# Design review: a nanobody against a lipocalin-like domain-containing protein

The target was a bacterial lipocalin-like domain-containing protein.

Target sequence: MADVLNILASNYRTVGENVSLTTGKYVNVDPDVFEGTWSGKYANQKPFSITISNVNGFRAKAKYQYGTTIKYQEVLIKNNGFRVGDSKFVLTKTGTAQVSTVMSDPATGASTLETAYVHQR

Starting nanobody (VHH), numbered sequentially along the chain: QLQLQESGPGLVKPSETLSLTCTVSGGSIIVLGYYWSWIRQPPGKGLEWIGHIELGGDTNYNPSLKNRVTISVDTSKNQFSLKLSSVTAADTAVYYCARVDDDTDEIDSRGQGTLVTVSS

This is the structural model for those sequences.
């Protein structure tokens, strides 16, 4: 079991061709690309936002806000994305990102995935 | 406990499309922080990463295979799938599905594997 996991981890490093992920080098991101308030709406038309601040290298602070729900975390930016709370943010192009959020349905208790685009301000 | 199980035809003819499904049980695929991954091991060779998908639909594929690979997720069936087009004998392998932690890049769950043979 451990030998199979070690081999697969090596293959992930090799195939990814992201030298900074496998060589101890980190890919610094441009703060201007990420910093700001990213706003969007879910399918129910209710607005939400993610505010990214204090980007330093690949580290940042992220604040998720949806109604009265606020989640605030330090995050690591990897592959142009990060997680905050129950949401995954992934940059898709300059000024636009996709956010995927796991939500619980209060009627059934089941989890669902809500995906939305957000735009940088 | 989370369990993954591969399913699909064990024999595929050359030039056709290999199609496999991974069924997730003991837990939900609707969870963030993971790569839902396909890996293979040709007979007598090491493991080769095929690619993965994240819950929001973002995919990454092995560059040597990328033109032939499609990975998809079906959250309603708690499944994710692999399609590998235009197969040859070189695609004969044991195929594994796996859940990989996206922070550590380590497998935390995998299937038992299924042999797919490409033969006339």
């Amino acid at each position: 079991m451990a030998d199979v996991l070690n081999i697969l981890a090596s293959n992930y490093r090799t195939v990814g061709e992201n030298v900074s992920l496998t060589t101890g080098k980190y890919v610094n991101v441009d703060p201007d690309v990420f910093e700001g308030t990213w706003s969007g709406k879910y399918a129910n038309q209710k607005p939400f936002s993610i505010t990214i601040s204090n980007v330093n290298g690949f580290r940042a602070k992220a604040k998720y806000q949806y109604g009265t729900t606020i989640k605030y975390q330090e995050v690591l930016i990897k592959n142009n994305g990060f997680r905050v709370g129950d949401s995954k943010f992934v940059l898709t192009k300059t000024g636009t990102a996709q956010v995927s959020t796991v939500m619980s349905d209060p009627a059934t208790g089941a989890s669902t995935l809500e995906t939305a685009y957000v735009h940088q301000r | 406990q989370l369990q993954l199980q591969e399913s699909g035809p064990g024999l595929v003819k050359p030039s056709e499309t290999l199609s496999l499904t991974c069924t997730v049980s003991g837990g939900s695929i609707i969870v963030l922080g993971y790569y839902w991954s396909w890996i293979r091991q040709p007979p007598g060779k090491g493991l080769e990463w095929i690619g993965h998908i994240e819950l929001g639909g973002d995919t990454n594929y092995n560059p040597s295979l990328k033109n032939r690979v499609t990975i998809s997720v079906d959250t309603s069936k708690n499944q994710f799938s692999l399609k590998l087009s235009s197969v040859t004998a070189a695609d004969t392998a044991v195929y594994y599905c796996a859940r990989v932690d996206d922070d550590t890049d380590e497998i935390d769950s995998r299937g038992q594997g299924t042999l797919v043979t490409v033969s006339s």

All structures and binding effects were computed, not measured.

## Ile30 to Gln and Val100 to Leu

The mutant combining Ile30 to Gln and Val100 to Leu was predicted to underperform the starting design, which served as the first baseline. Ile30 in CDR1 had rested against target Val102, Ser111 and Thr112, and Val100 in CDR3 against target Tyr12. The mutant could not be placed reliably. A polar amide may have suited the Ile30 site poorly, but neither replacement was tested alone.

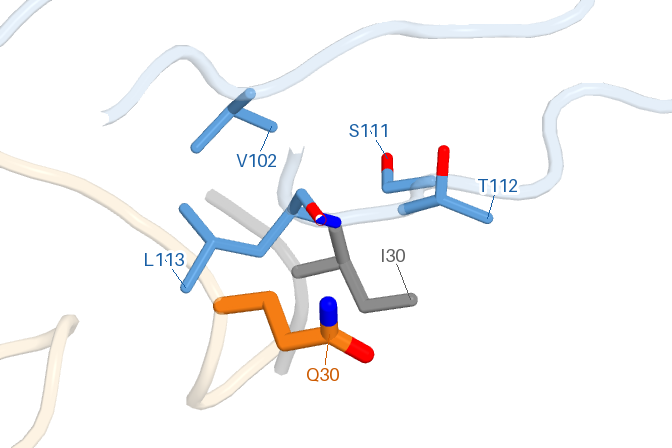
Ile30 to Gln beside target Val102, Ser111 and Thr112, with the old side chain gray, the new one orange and target residues blue. Here and below, any dashes link polar atoms that lie close in one sampled model; the text follows the consensus of the predictions, so the two can differ.

## Asp102 to Ala, Asp103 to Gln and Ile107 to Phe

With Asp102 to Ala, Asp103 to Gln and Ile107 to Phe in CDR3, predicted binding deteriorated relative to the baseline. Both aspartates had formed salt bridges with target Arg83, and Asp102 another with Lys88, while Ile107 had touched target Leu5 and Leu8. No dependable pose emerged. Removing negative charge opposite a basic patch was a plausible cause.

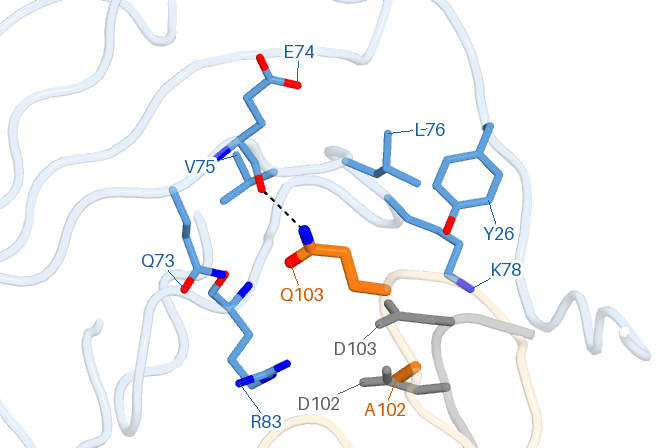
Asp103 to Gln and Asp102 to Ala, with target Tyr26, Lys78 and Arg83.

## Ile30 to Ala, Gly56 to Lys and Asp103 to Asn

Next to the baseline, the mutant carrying Ile30 to Ala, Gly56 to Lys and Asp103 to Asn was expected to bind worse. It shortened a packing side chain, neutralized a partner of target Arg83, and put a long cation in CDR2 where glycine had grazed target Gln98, Ser100 and Leu113. Its placement was uncertain, and any of these changes could have contributed.

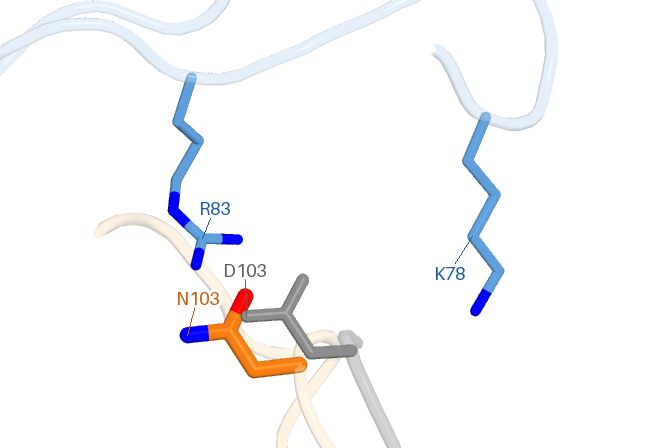
Asp103 to Asn near target Lys78 and Arg83, with the mutant laid onto the earlier design's pose.

## Tyr35 to Asp

Tyr35 to Asp in CDR1 took predicted binding below the baseline. The tyrosine had only brushed target Tyr12, Lys78 and Asn79, and the mutant had no trustworthy pose, so contacts explained little. The ring may have supported the binder's loops, or a carboxylate may have been costly to bury.

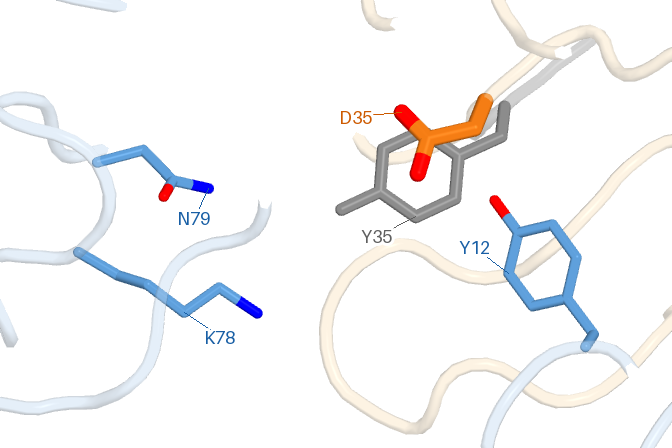
Tyr35 to Asp, with target Tyr12, Lys78 and Asn79.

## Asp58 to Tyr and Val100 to Ile

The mutant with Asp58 to Tyr and Val100 to Ile far outperformed the baseline in predicted binding and took its place. In CDR2, Asp58 had scarcely reached target Val90, whereas Tyr58 lay against Lys88, Val90 and Gln98 and hydrogen-bonded to Ser100. Ile100 did not hold the valine's contact with target Tyr12.

The pose shifted: binder Tyr35 engaged target Thr23 and Lys78, and binder Asp105 hydrogen-bonded to Thr23, while framework Ile39 and Leu47 left target Leu8 and Val4, respectively. Covering the nonpolar Val90 was a likely benefit, although the replacements were not separated.

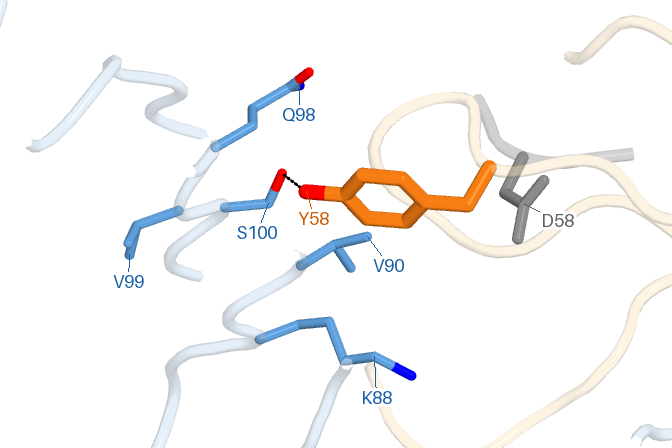
Asp58 to Tyr, with target Lys88, Val90, Gln98 and Ser100.

## Leu32 to Lys, Tyr35 to Leu and His52 to Gln

After Leu32 to Lys, Tyr35 to Leu and His52 to Gln, modelled binding deteriorated sharply from the new baseline. Leu32 in CDR1 had nestled against target Asp86, Ser87, Lys88 and Val102. Tyr35 had hydrogen-bonded to target Lys78 and the Thr23 backbone, and His52 in CDR2 to the target's Thr22 backbone. With no reliable pose, charge at a packing site and loss of the tyrosine hydroxyl remained only possible explanations.

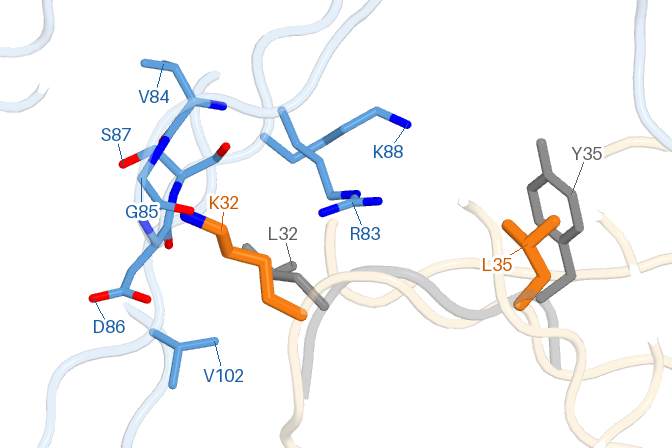
Leu32 to Lys and Tyr35 to Leu laid onto the earlier design's pose, with target Asp86, Lys88 and Val102.

## Leu32 to Phe and Gly33 to Met

Compared with the baseline, the mutant pairing Leu32 to Phe with Gly33 to Met was predicted to bind far worse. Both replacements added bulk to CDR1, one at the leucine's packing site and one where glycine had skimmed target Arg83. Crowding seemed plausible, but the complex was too uncertain to show it.

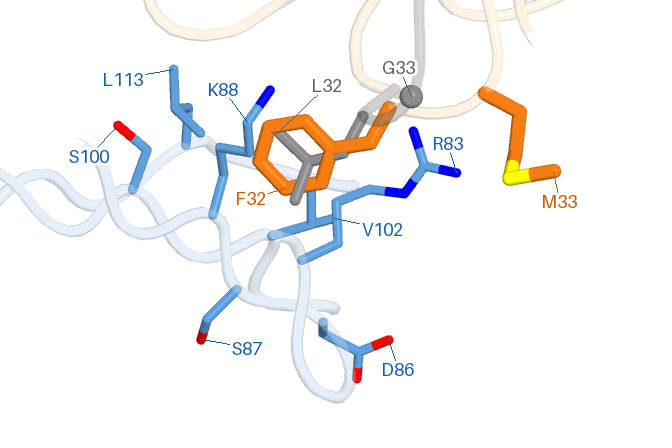
Leu32 to Phe and Gly33 to Met, with target Arg83, Asp86, Lys88 and Val102.

## Leu32 to Val and Asp103 to Ile

Leu32 to Val with Asp103 to Ile lowered computed binding against the baseline. Valine still reached target Asp86 and Lys88, but not Ser87 or Val102. Ile103 leaned on target Arg83 in place of the salt bridge and made backbone hydrogen bonds to Tyr26 and Lys78.

In the shifted pose, binder Asp101 and Asp102 gained salt bridges to target Arg83 and Lys88, respectively, while binder Tyr35, Tyr58 and Asp105 lost hydrogen bonds. The new pairings apparently did not make up for the losses.

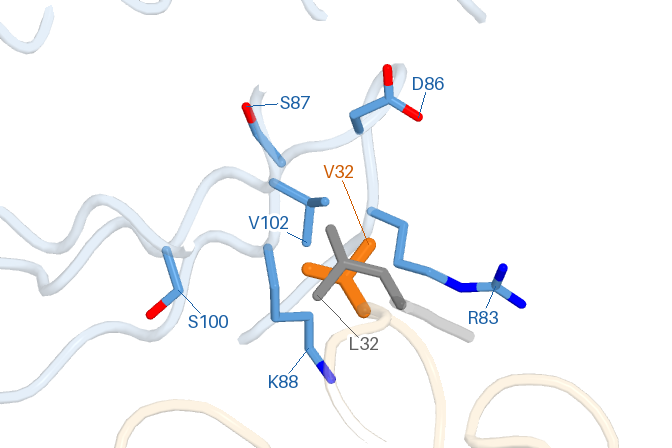
Leu32 to Val, with target Asp86, Ser87, Lys88 and Val102.

## Leu32 to Gly

The Leu32 to Gly mutant was predicted to underperform the baseline by a wide margin. It removed the side chain that had lain between target Val102 and the Asp86 to Lys88 stretch, and no convincing pose remained. This lone replacement showed that the leucine mattered, probably through packing, though glycine may also have loosened CDR1.

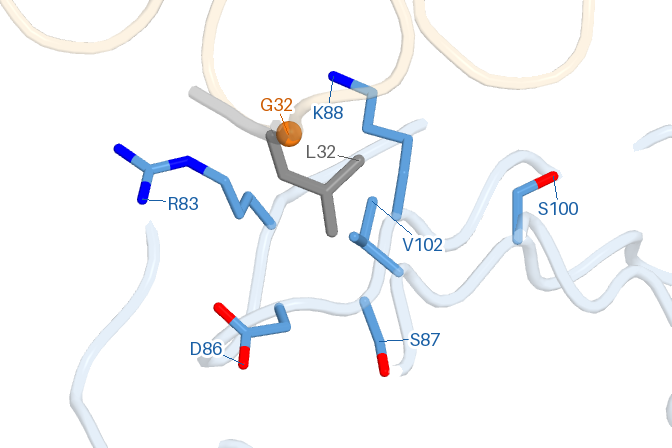
Leu32 to Gly, with target Asp86, Ser87, Lys88 and Val102.

## Leu32 to Asp, Tyr58 to Phe and Ile107 to Leu

With Leu32 to Asp, Tyr58 to Phe and Ile107 to Leu, expected binding fell steeply from the baseline. The mutant's position was unresolved. In the earlier pose, Asp32 would have faced the like charge of target Asp86, and Phe58 would have lacked the hydroxyl that bonded to target Ser100. Ile107 had no stable contact to lose. Position 32 was the likeliest cause, though not an isolated one.

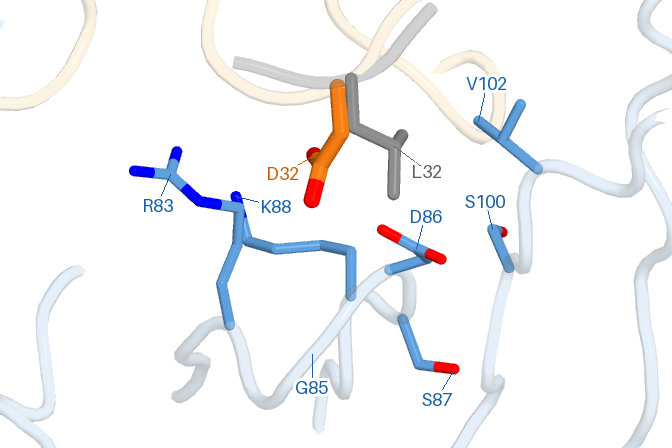
Leu32 to Asp, with target Arg83, Asp86, Lys88 and Val102.

## Val31 to Ile, Tyr58 to Ile and Ile107 to Phe

Next to the baseline, the mutant with Val31 to Ile, Tyr58 to Ile and Ile107 to Phe was predicted to bind better, and all three replacements were carried forward. Phe107 reached Leu5 and Leu8 on a target helix, where isoleucine had made no lasting contact. Ile58 kept target Val90 and Gln98 but gave up Lys88 and Ser100. Position 31 in CDR1 had no steady partner before or after.

The pose moved, linking binder Tyr35, Asp102 and Asp103 to target Asn79, Lys88 and Tyr26, respectively. Bonds from binder Tyr35, Asp103 and Asp105 to target Lys78, Arg83 and Thr23 were lost. Aromatic packing on the leucines may have helped, but could not be credited alone.

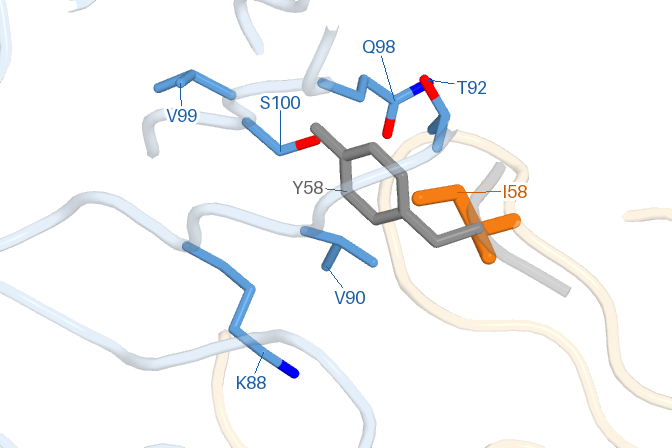
Tyr58 to Ile, with target Lys88, Val90, Gln98 and Ser100.

## Leu32 to Phe

Leu32 to Phe on its own sent predicted binding far below the new baseline. The ring retained the leucine's contacts with target Asp86, Ser87 and Val102 and added Arg83, Lys88, Ser100 and Thr101 as the pose shifted. Broader contact did not mean a better fit: the rigid ring may have displaced the binder from a more favorable position.

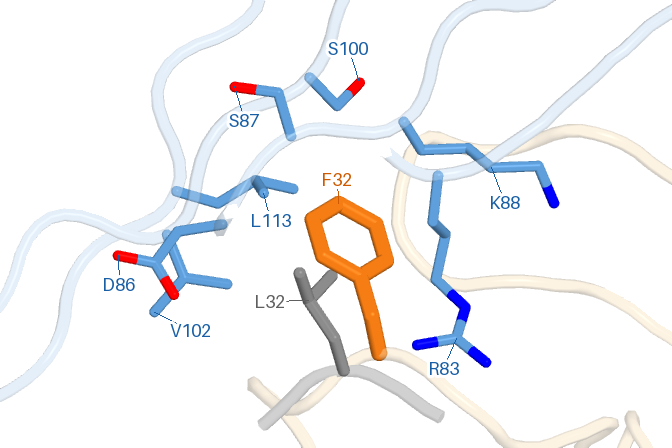
Leu32 to Phe, with target Arg83, Asp86, Lys88, Ser100 and Val102.

## Leu32 to Phe and Phe107 to Tyr

The mutant combining Leu32 to Phe and Phe107 to Tyr greatly underperformed the baseline in modelled binding. Phe32 again spread onto target Arg83, Lys88 and Ser100 in an altered pose, while the more polar Tyr107 made only glancing contact with target Leu5 and Leu8. Since Phe32 alone had produced a large drop, the tyrosine's own effect was unclear.

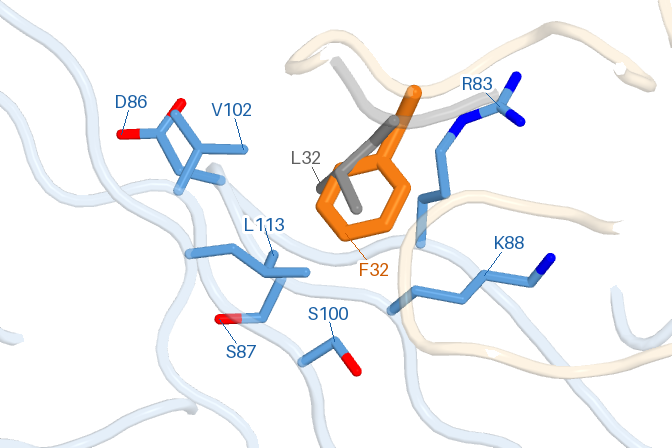
Leu32 to Phe in the double mutant, with target Arg83, Lys88, Ser100 and Val102.

## Asp102 to Glu

With Asp102 to Glu, predicted binding improved, and this mutant became the baseline. Glutamate preserved the backbone hydrogen bond to target Lys78 and the salt bridges with Arg83 and Lys88, and also lay against Arg83. Neighboring binder Asp103 exchanged its hydrogen bond to target Tyr26 for a salt bridge with Arg83. The extra methylene probably let the same charge reach the basic patch more comfortably.

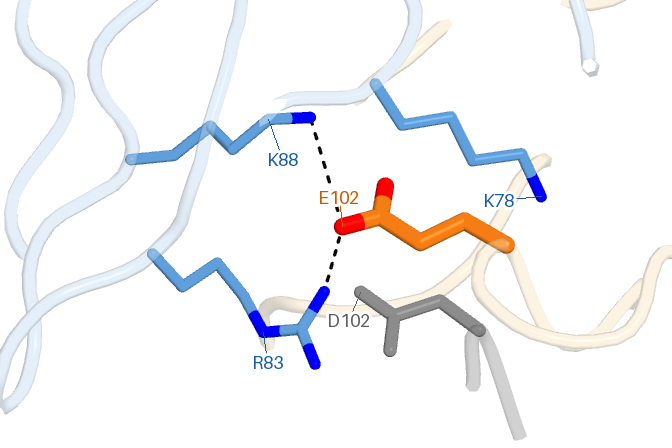
Asp102 to Glu, with target Lys78, Arg83 and Lys88.

## Gly33 to Glu, Glu54 to Trp and Phe107 to Val

Against that baseline, the mutant with Gly33 to Glu, Glu54 to Trp and Phe107 to Val was expected to bind worse. In a changed pose, Glu33 settled against target Arg83, and binder Glu102 lost its packing there. Trp54 in CDR2 traded a salt bridge with target Lys88 for packing against Lys88 and Ser100. Val107 met target Val4 and Leu5, whereas phenylalanine had by then covered Leu8, Ala9 and Tyr12. Losing either the charge pair or the ring could have explained the decline.

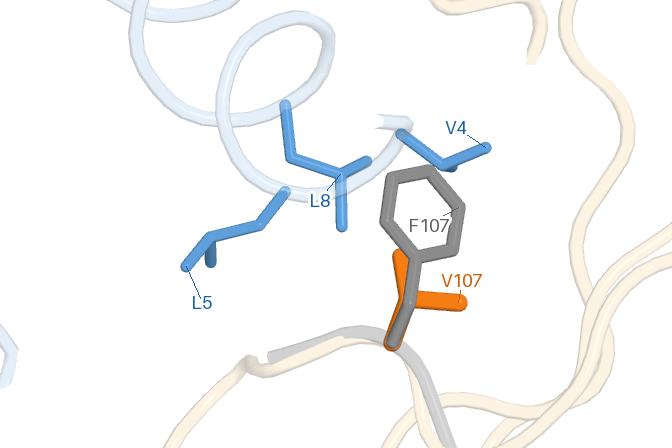
Phe107 to Val near target Val4, Leu5 and Leu8, with the old binder laid onto the new pose.

## Ile58 to Arg, Thr104 to Gly and Asp105 to Ser

Ile58 to Arg, Thr104 to Gly and Asp105 to Ser together brought computed binding down from the baseline. Arg58 retained target Val90 and hydrogen-bonded to the Asn79 backbone, but lost Gln98 and put positive charge near Lys88. In CDR3, Gly104 lost the backbone hydrogen bond to target Arg13, and Ser105 touched Arg13 instead of forming a salt bridge with target Lys78. A poorer charge match to this basic surface was a reasonable inference.

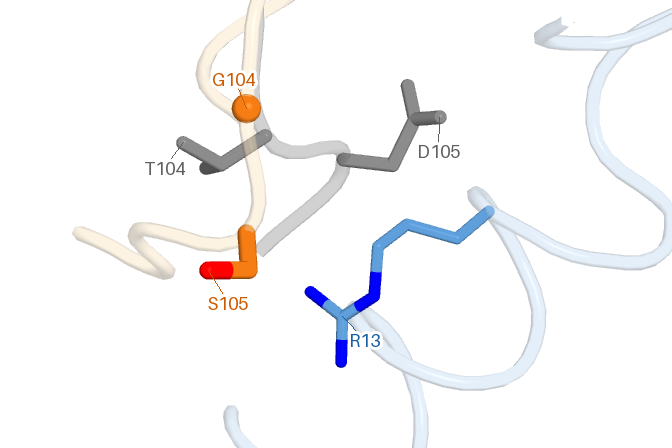
Asp105 to Ser and Thr104 to Gly near target Arg13, with the old binder laid onto the new pose.

## Leu32 to Tyr and Phe107 to Pro

The mutant with Leu32 to Tyr and Phe107 to Pro was predicted to fall far short of the baseline. It yielded no credible pose. Tyrosine probably fitted the leucine's site as poorly as phenylalanine had, while proline removed the aromatic group facing target Leu8, Ala9 and Tyr12 and may have distorted CDR3.

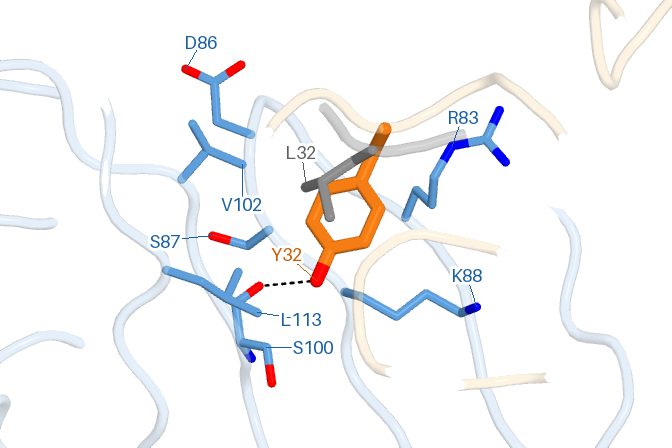
Leu32 to Tyr, with target Asp86, Ser87, Lys88 and Val102.

## Ile30 to Tyr and Asp103 to Trp

Following Ile30 to Tyr and Asp103 to Trp, modelled binding deteriorated severely relative to the baseline. Large rings replaced a compact contact with target Val102, Ser111 and Thr112 and an acidic partner of target Arg83. Excess bulk or lost charge may have been responsible, but the binder could not be positioned with confidence.

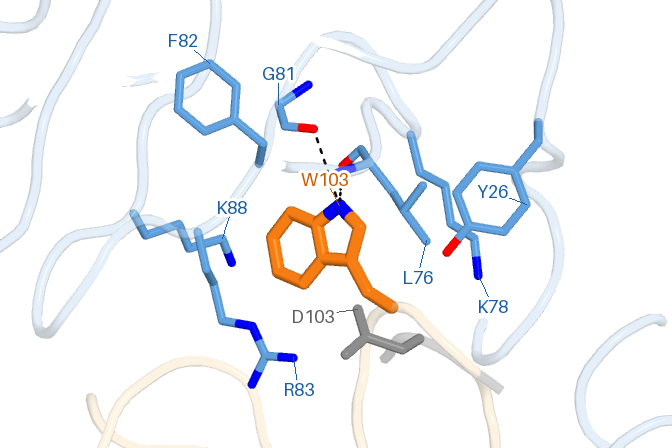
Asp103 to Trp, with target Tyr26, Lys78, Arg83 and Lys88.

## The combination of Ile31, Ile58, Ile100, Glu102 and Phe107

The best design carried Val31 to Ile, Asp58 to Ile, Val100 to Ile, Asp102 to Glu and Ile107 to Phe. It was predicted to bind far better than the start, with a confidently modelled interface.

Final sequence: QLQLQESGPGLVKPSETLSLTCTVSGGSIIILGYYWSWIRQPPGKGLEWIGHIELGGITNYNPSLKNRVTISVDTSKNQFSLKLSSVTAADTAVYYCARIDEDTDEFDSRGQGTLVTVSS

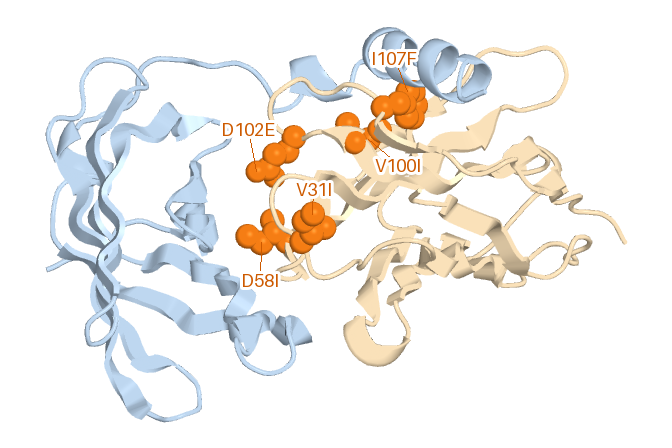
The final complex, with the target pale blue, the binder pale orange and side chains that differ from the start as orange spheres.

## What the predictions favored

On the target's strands, the predictions favored medium-sized aliphatic side chains: binder Ile30 and Leu32 around target Val102, Leu55 on target Leu113, and Ile58 on target Val90 and Gln98. Leu32 had the firmest support, since both glycine and phenylalanine alone were heavily penalized. Position 58 also accommodated tyrosine.

Opposite target Lys78, Arg83, Lys88 and Arg13, they favored acids: binder Glu54, Glu102, Asp103, Asp105 and Glu106. Only the preference for glutamate over aspartate at 102 was isolated. Along the helical face around target Leu8 and Tyr12, they favored nonpolar cover from binder Phe107, Ile100 and framework Trp49, with binder Tyr35 retained for its hydrogen bond to target Asn79.

The changes to avoid were resizing Leu32 and putting aspartate at 35. On the weaker evidence of combined replacements, the predictions also disfavored replacing Ile30, enlarging Gly33, shrinking Phe107, stripping the interface acids or adding positive charge near target Lys88.